# Fitting a minibinder to a NIPSNAP protein

A tryptophan offered its broad ring at a site otherwise built from aliphatic, polar and charged side chains and a pair of tyrosines. The site belonged to a NIPSNAP protein from Rhodobacterales, the target of an 86-residue minibinder. All structures and binding effects described here were computed, not measured.

Target: MSIRLLEHMRDELIATGIVQNTPEFCHSWLGRSEGYIRVLRYHNTEPSVGTLSICSSKLGYYAARLAESNQQDHQAWGKRLAYLKALCDRAIAEQAEAVWRAPERMAV

Starting binder: NDEEAENEQRFHDAKTFLMPRLNSKLKEKGASKKVRKKVRKAAAAQFRAEFDAAVKAGDTAPSYTFRLTYDAGDREYNFEIEVPLN

Predicted structure:
């Protein structure tokens, strides 16, 4: 469930201190308004591939930046971000596959 | 413009090195989740201001020693954290 993944990524980023709160996560990591996750929950809809892709890209960037450090704590946080990226990329791939497996959705 | 965008990226990169380390030090000191949130908010605001002032002054130092003193009422927190600036 991609909504649960968004909430999990948010909670993990807040727990490390990289992100301070839900509005920051939505604005700076998803490119969406602060109510985005709440609205998805209310309508029981999935986040878009575009939104997930933004988050995945930023996770990858900071995973790499933290991995460049010779400090063990930075490297550990980098590995955690890389793990979250992998979960995000899997969700993206699953959504994309669902689309191309449904021929009516492949129309212009 | 490109210079403003580059400085903004430098700020967010530096903050990503600073904030988790600050959070970890707060946990080591036994700060509650509520206190950690307040200290991080204060630290982010102070770092924002100090970074912007350094940019305005033309400071090109490769690293920065971030210092924060925070009075939580029942306890005072003091931090000294090295932050790479690229």
């Amino acid at each position: 469930m991609s909504i649960r993944l968004l909430e999990h990524m948010r909670d993990e980023l807040i727990a490390t201190g990289i992100v301070q709160n839900t509005p920051e996560f939505c604005h700076s990591w998803l490119g969406r308004s602060e109510g985005y996750i709440r609205v998805l929950r209310y309508h029981n809809t999935e986040p878009s591939v575009g939104t997930l892709s933004i988050c995945s890209s930023k996770l990858g960037y900071y995973a790499a930046r933290l991995a460049e450090s010779n400090q063990q704590d930075h490297q550990a946080w980098g590995k955690r971000l890389a793990y979250l990226k992998a979960l995000c990329d899997r969700a993206i791939a699953e959504q994309a596959e669902a689309v191309w497996r449904a021929p009516e959705r492949m129309a212009v | 413009n490109d210079e403003e965008a580059e400085n903004e990226q430098r700020f967010h990169d530096a903050k990503t090195f600073l904030m988790p380390r600050l959070n970890s030090k707060l946990k080591e000191k036994g700060a509650s989740k509520k206190v950690r949130k307040k200290v991080r908010k204060a630290a982010a605001a102070q770092f924002r201001a100090e970074f912007d002032a350094a940019v305005k002054a033309g400071d090109t130092a490769p690293s920065y020693t971030f210092r924060l003193t925070y009075d939580a009422g029942d306890r005072e927190y003091n931090f000294e954290i090295e932050v790479p600036l690229n």

The binder's first helix supplied most of the starting interface, and its second helix contributed R40. Each step changed the baseline, meaning the best binder up to that point.

## Step 1: F to Y at position 17

What F to Y at position 17 did to predicted binding was weaken it greatly. The phenylalanine, on the first helix, had rested against target R65, L66 and H74. The variant could not be placed reliably, so a poor fit for the added hydroxyl remained only an inference.

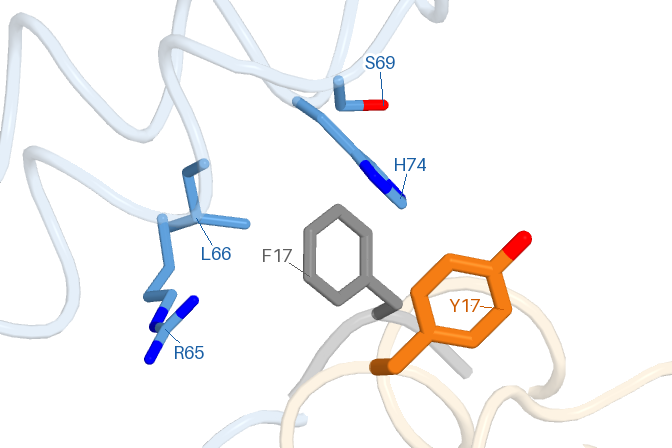
F to Y at position 17, with the old side chain gray, the new one orange, and target R65, L66, S69 and H74 blue. The close-ups each come from a single predicted structure, whose polar contacts are dashed; the text follows the consensus of the predictions, so the two can differ.

## Step 2: R to M at position 40

R to M at position 40 weakened predicted binding to the target. Arginine had hydrogen-bonded to target Q20, whereas methionine only grazed that region. Binder N23 also lost its bond to the target's A15 backbone, and new packing elsewhere apparently did not compensate.

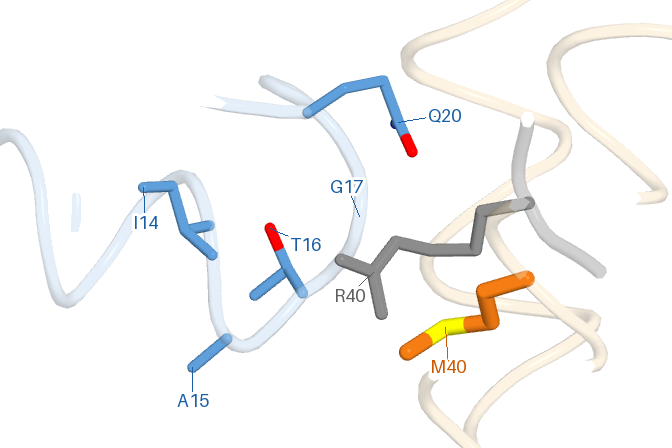
R to M at position 40, beside target A15, T16, G17 and Q20.

## Step 3: F to Y at position 17, S to H at position 24

With F to Y at position 17 and S to H at position 24, predicted affinity was compromised. Histidine lay against target W77, as serine had. Tyrosine kept target H74 and bonded to it through the binder backbone, but gave up R65 and L66, a plausible source of the loss.

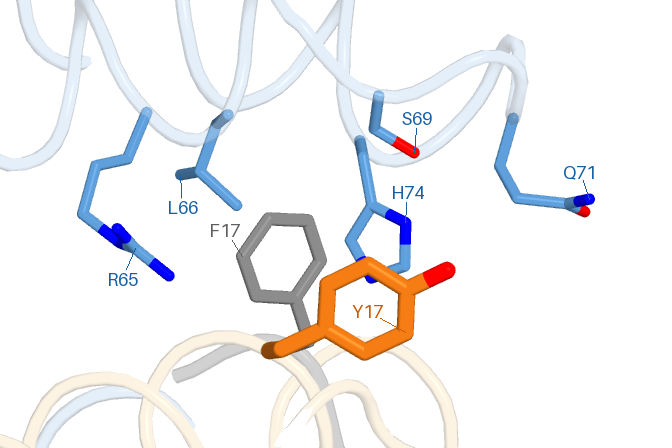
F to Y at position 17, near target R65, L66, Q71 and H74.

## Step 4: F to N at position 17, R to H at position 40

The modelled effect of F to N at position 17 with R to H at position 40 was much weaker binding. No dependable arrangement emerged. Both the ring beside target L66 and the arginine reaching target Q20 were gone, and their shares could not be separated.

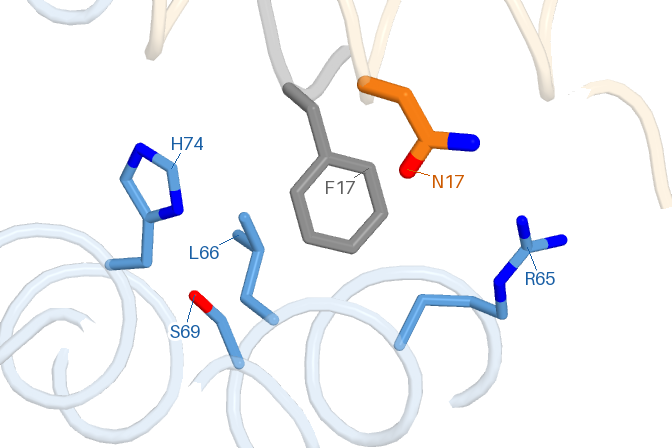
F to N at position 17, with target R65, L66, S69 and H74.

## Step 5: K to R at position 15, P to N at position 20

K to R at position 15 with P to N at position 20 sharply weakened predicted binding. On the first helix, lysine had skimmed target E24, and proline had sat against target I18 and W77. The variant's placement was too uncertain for new contacts to explain the result.

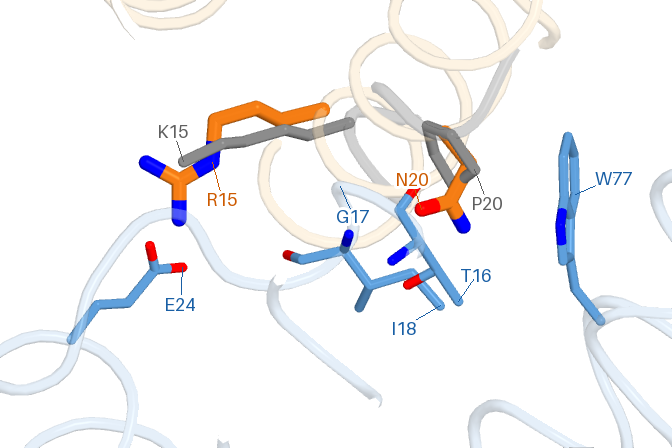
K to R at position 15 and P to N at position 20, overlaid on the earlier pose near target I18, E24 and W77.

## Step 6: P to Q at position 20

For P to Q at position 20, predicted affinity was severely compromised. Again the complex could not be modelled with confidence. A polar amide probably made a poor neighbour for the hydrophobic I18 and W77 of the target, a reading that also fitted the preceding asparagine.

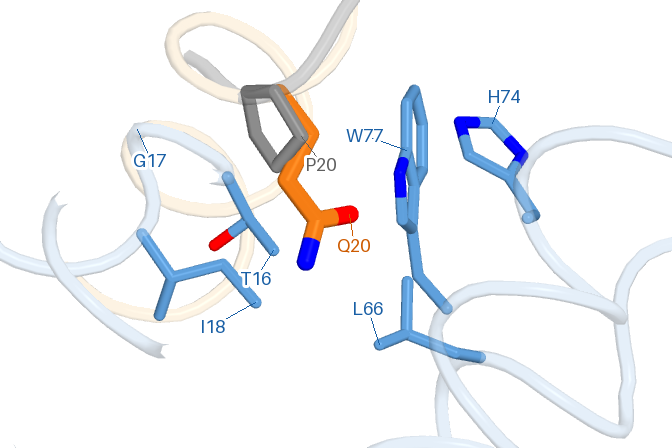
P to Q at position 20, overlaid on the earlier pose near target I18, L66, H74 and W77.

## Step 7: K to R at positions 15 and 29

What K to R at positions 15 and 29 did to predicted binding was strengthen it, and both entered the baseline. Where lysine had hardly reached target E24, binder R15 formed a salt bridge with it, bonded to the I18 backbone and leaned on Q20. Its guanidinium group, able to serve several acceptors, was the likelier cause, since position 29 made no lasting contact, but neither change was tested alone. Binder R40 meanwhile lost its bond to target Q20.

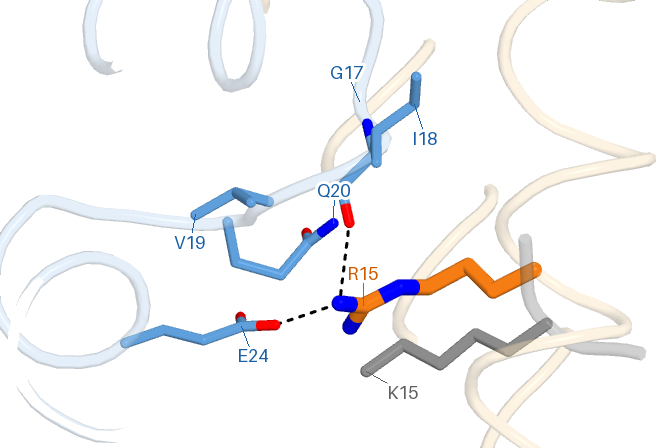
K to R at position 15, beside target I18, V19, Q20 and E24.

## Step 8: T to V at position 16

T to V at position 16 strengthened predicted binding to the target and was carried forward. Both side chains nestled against target I18, Y62 and L66. Valine kept threonine's branched shape but replaced its hydroxyl with a methyl, which presumably suited these largely nonpolar surroundings. Binder N23 gained a hydrogen bond to the target's T16 backbone, and binder S24 gained one to target D73.

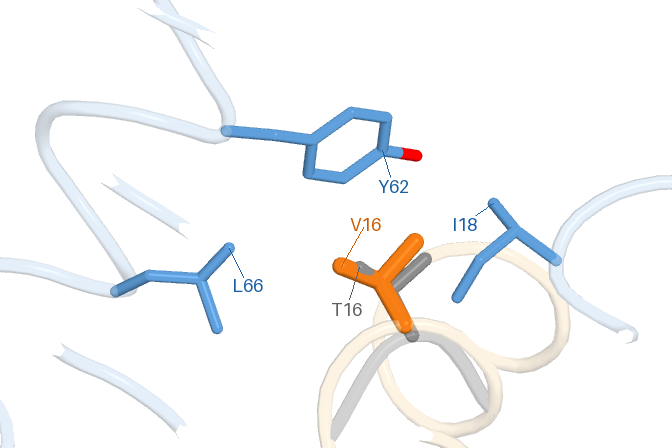
T to V at position 16, among target I18, Y62 and L66.

## Step 9: M to V at position 19, R to T at position 21

With M to V at position 19 and R to T at position 21, expected affinity was reduced. Valine preserved methionine's contacts with target G17 and I18 and added T16. Threonine retained only a hydrogen bond to target H74, where arginine had lain along Q71, D73 and H74, bonding to Q71 and pairing with the charge of D73. Either change could have contributed.

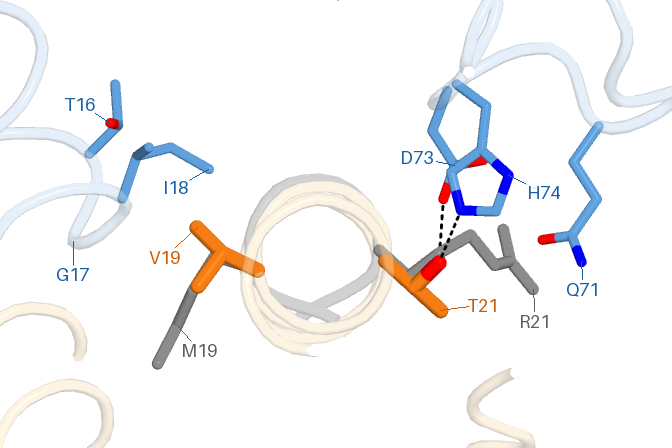
M to V at position 19 and R to T at position 21, with target G17, I18, Q71, D73 and H74.

## Step 10: R to N at position 21

The computed effect of R to N at position 21 was weaker binding. The short, neutral asparagine scarcely reached target Q71, D73 and H74, and binder S24 lost its bond to D73. Asparagine seemed to surrender arginine's interactions without supplying useful packing in return.

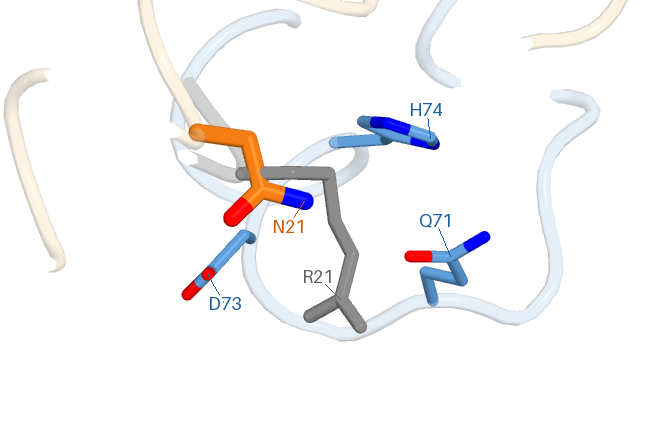
R to N at position 21, near target Q71, D73 and H74.

## Step 11: R to Y at position 15, S to L at position 24

R to Y at position 15 with S to L at position 24 weakened modelled binding. Tyrosine found a hydrogen bond to target Q20 but forfeited the links to E24 and the I18 backbone. Leucine could not replace serine's bond to target D73 and merely brushed W77. Two target acids thus lost partners at once, and either loss may have mattered.

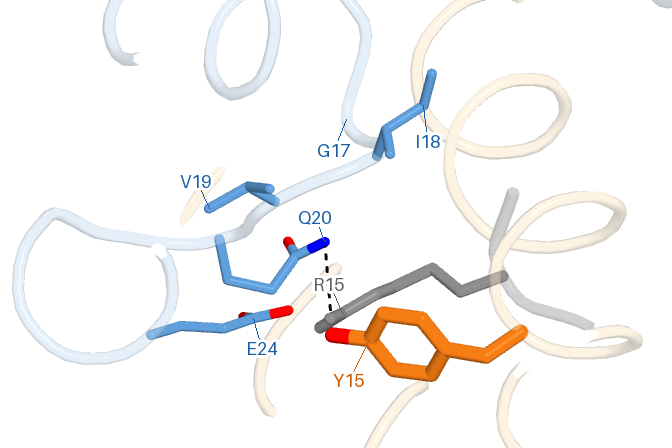
R to Y at position 15, beside target I18, Q20 and E24.

## Step 12: F to W at position 17, M to E at position 19

For F to W at position 17 with M to E at position 19, predicted affinity was badly compromised. No trustworthy placement was found. The larger ring may have crowded target R65, L66 and H74, or the new charge may have been unwelcome beside G17 and I18.

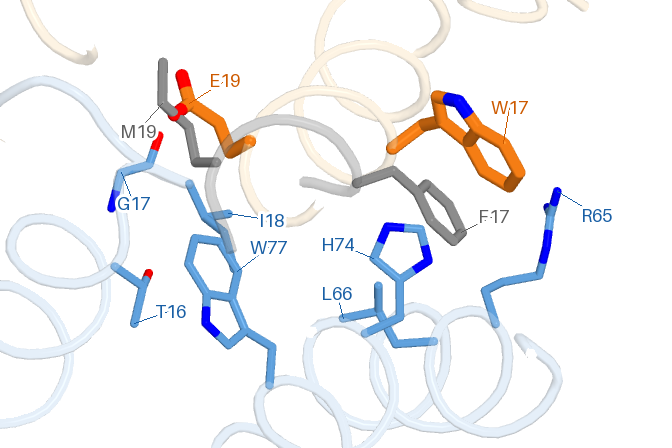
F to W at position 17 and M to E at position 19, with target G17, I18, R65, L66 and H74.

## Step 13: R to Q at position 40

What R to Q at position 40 did to predicted binding was weaken it. In this baseline, arginine bonded to the target's A15 backbone and rested on its T16. Glutamine kept the bond but not the packing. Together with the methionine result, this suggested that the position benefited from both reach and polarity.

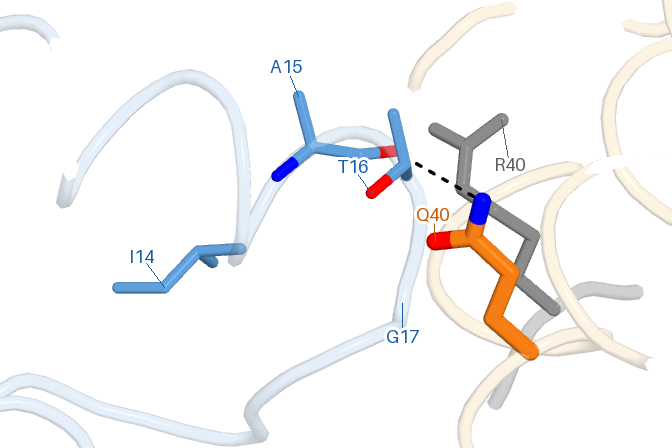
R to Q at position 40, near target I14, A15, T16 and G17.

## Step 14: F to H at position 17

F to H at position 17 greatly weakened predicted binding to the target. Histidine retained target L66 and H74 but lost R65, while binder V16 slipped off target I18 and binder N23 and S24 lost hydrogen bonds. A smaller, more polar ring apparently seated the helix less well.

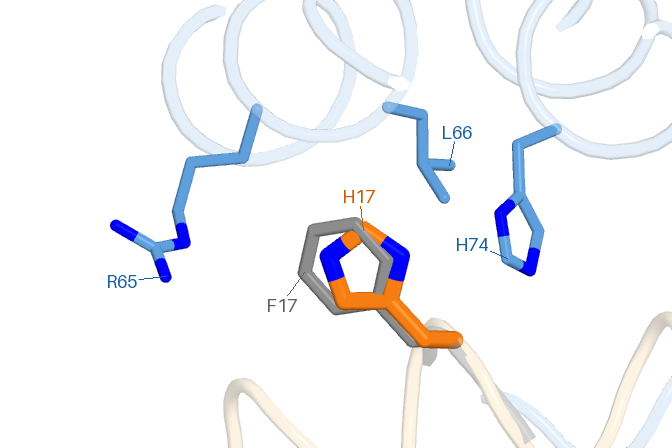
F to H at position 17, among target R65, L66 and H74.

## Step 15: M to H at position 19, R to G at position 21

With M to H at position 19 and R to G at position 21, expected affinity fell steeply. Histidine met target T16 and G17 but no longer I18, and glycine left only a faint touch on target D73. Glycine's flexibility may also have loosened the helix, though neither change was isolated.

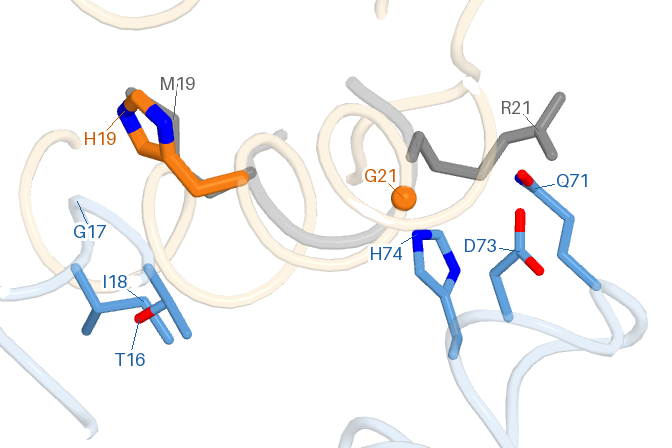
M to H at position 19 and R to G at position 21, with target T16, G17, I18, Q71 and D73.

## Step 16: P to I at position 20, K to D at position 41

The predicted effect of P to I at position 20 with K to D at position 41 was stronger binding, and both joined the baseline. Proline had by then touched only target W77, whereas isoleucine spanned I18, L66, D73, H74 and W77. Position 41, on the second helix, went from no steady contact to grazing target Q20. Fuller hydrophobic packing at position 20 was therefore the probable, though unseparated, cause.

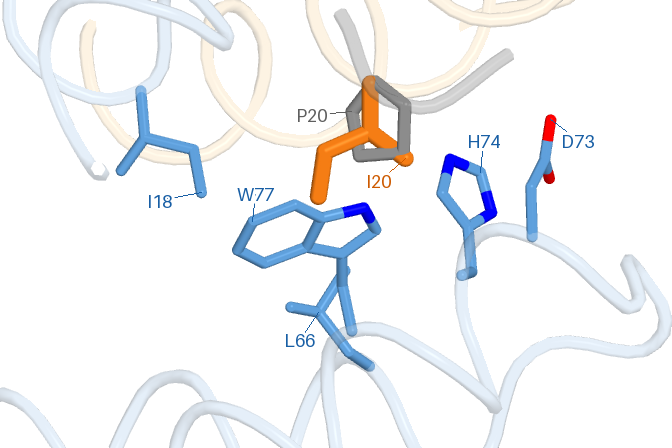
P to I at position 20, among target I18, L66, D73, H74 and W77.

## Step 17: Q to A at position 9, R to V at position 21

Q to A at position 9 with R to V at position 21 left predicted binding essentially unchanged, and the baseline stood. Alanine dropped the hydrogen bond to target Y62, and valine kept only the packing against target H74, while the backbone of binder E82 gained a bond to target Q71. The contacts did not clearly explain why these losses cost so little.

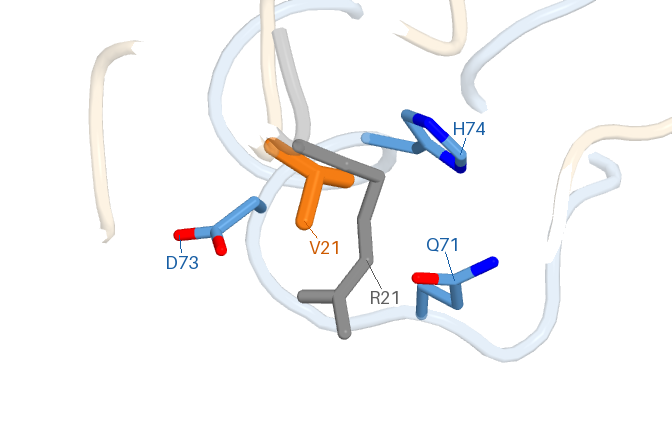
R to V at position 21, near target Q71, D73 and H74.

## The resulting design

The best design came from step 16 and was predicted to bind far better than the start. It carried K to R at positions 15 and 29, T to V at position 16, P to I at position 20 and K to D at position 41.

Final binder: NDEEAENEQRFHDARVFLMIRLNSKLKERGASKKVRKKVRDAAAAQFRAEFDAAVKAGDTAPSYTFRLTYDAGDREYNFEIEVPLN

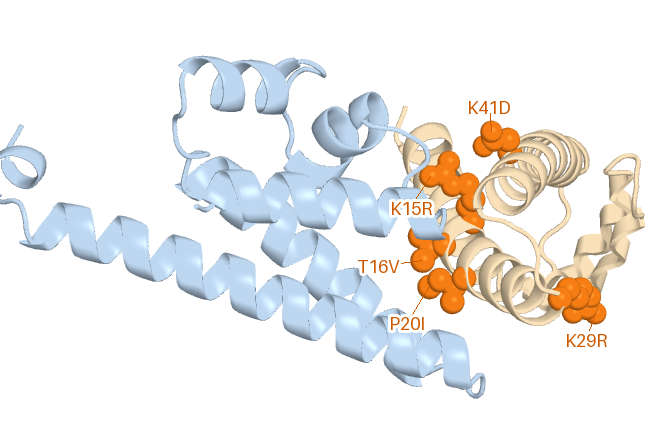
The whole final complex, with the target pale blue, the binder pale orange and side chains that differ from the start as orange spheres.

## What the target wanted

The predictions favoured a hydrophobic core on the binder's first helix: valine at 16 against target I18, Y62 and L66, phenylalanine at 17 against R65, L66 and H74, and isoleucine at 20 reaching W77. They argued against polar amides at 20 and against every replacement tried at 17, including other aromatic rings.

Around that core they favoured long, positively charged hydrogen-bond donors, with binder R15 facing target E24 and binder R40 reaching the target backbone at I14 and A15. Binder D13 engaged target Y61, Y62 and R65 but was never varied, and binder M19 and S24 were never changed alone. Binder R21 paired with target D73. Valine was tolerated there in a design that also carried A9 and I20, but variants with asparagine, threonine or glycine fared worse in earlier baselines, making those the residues to avoid.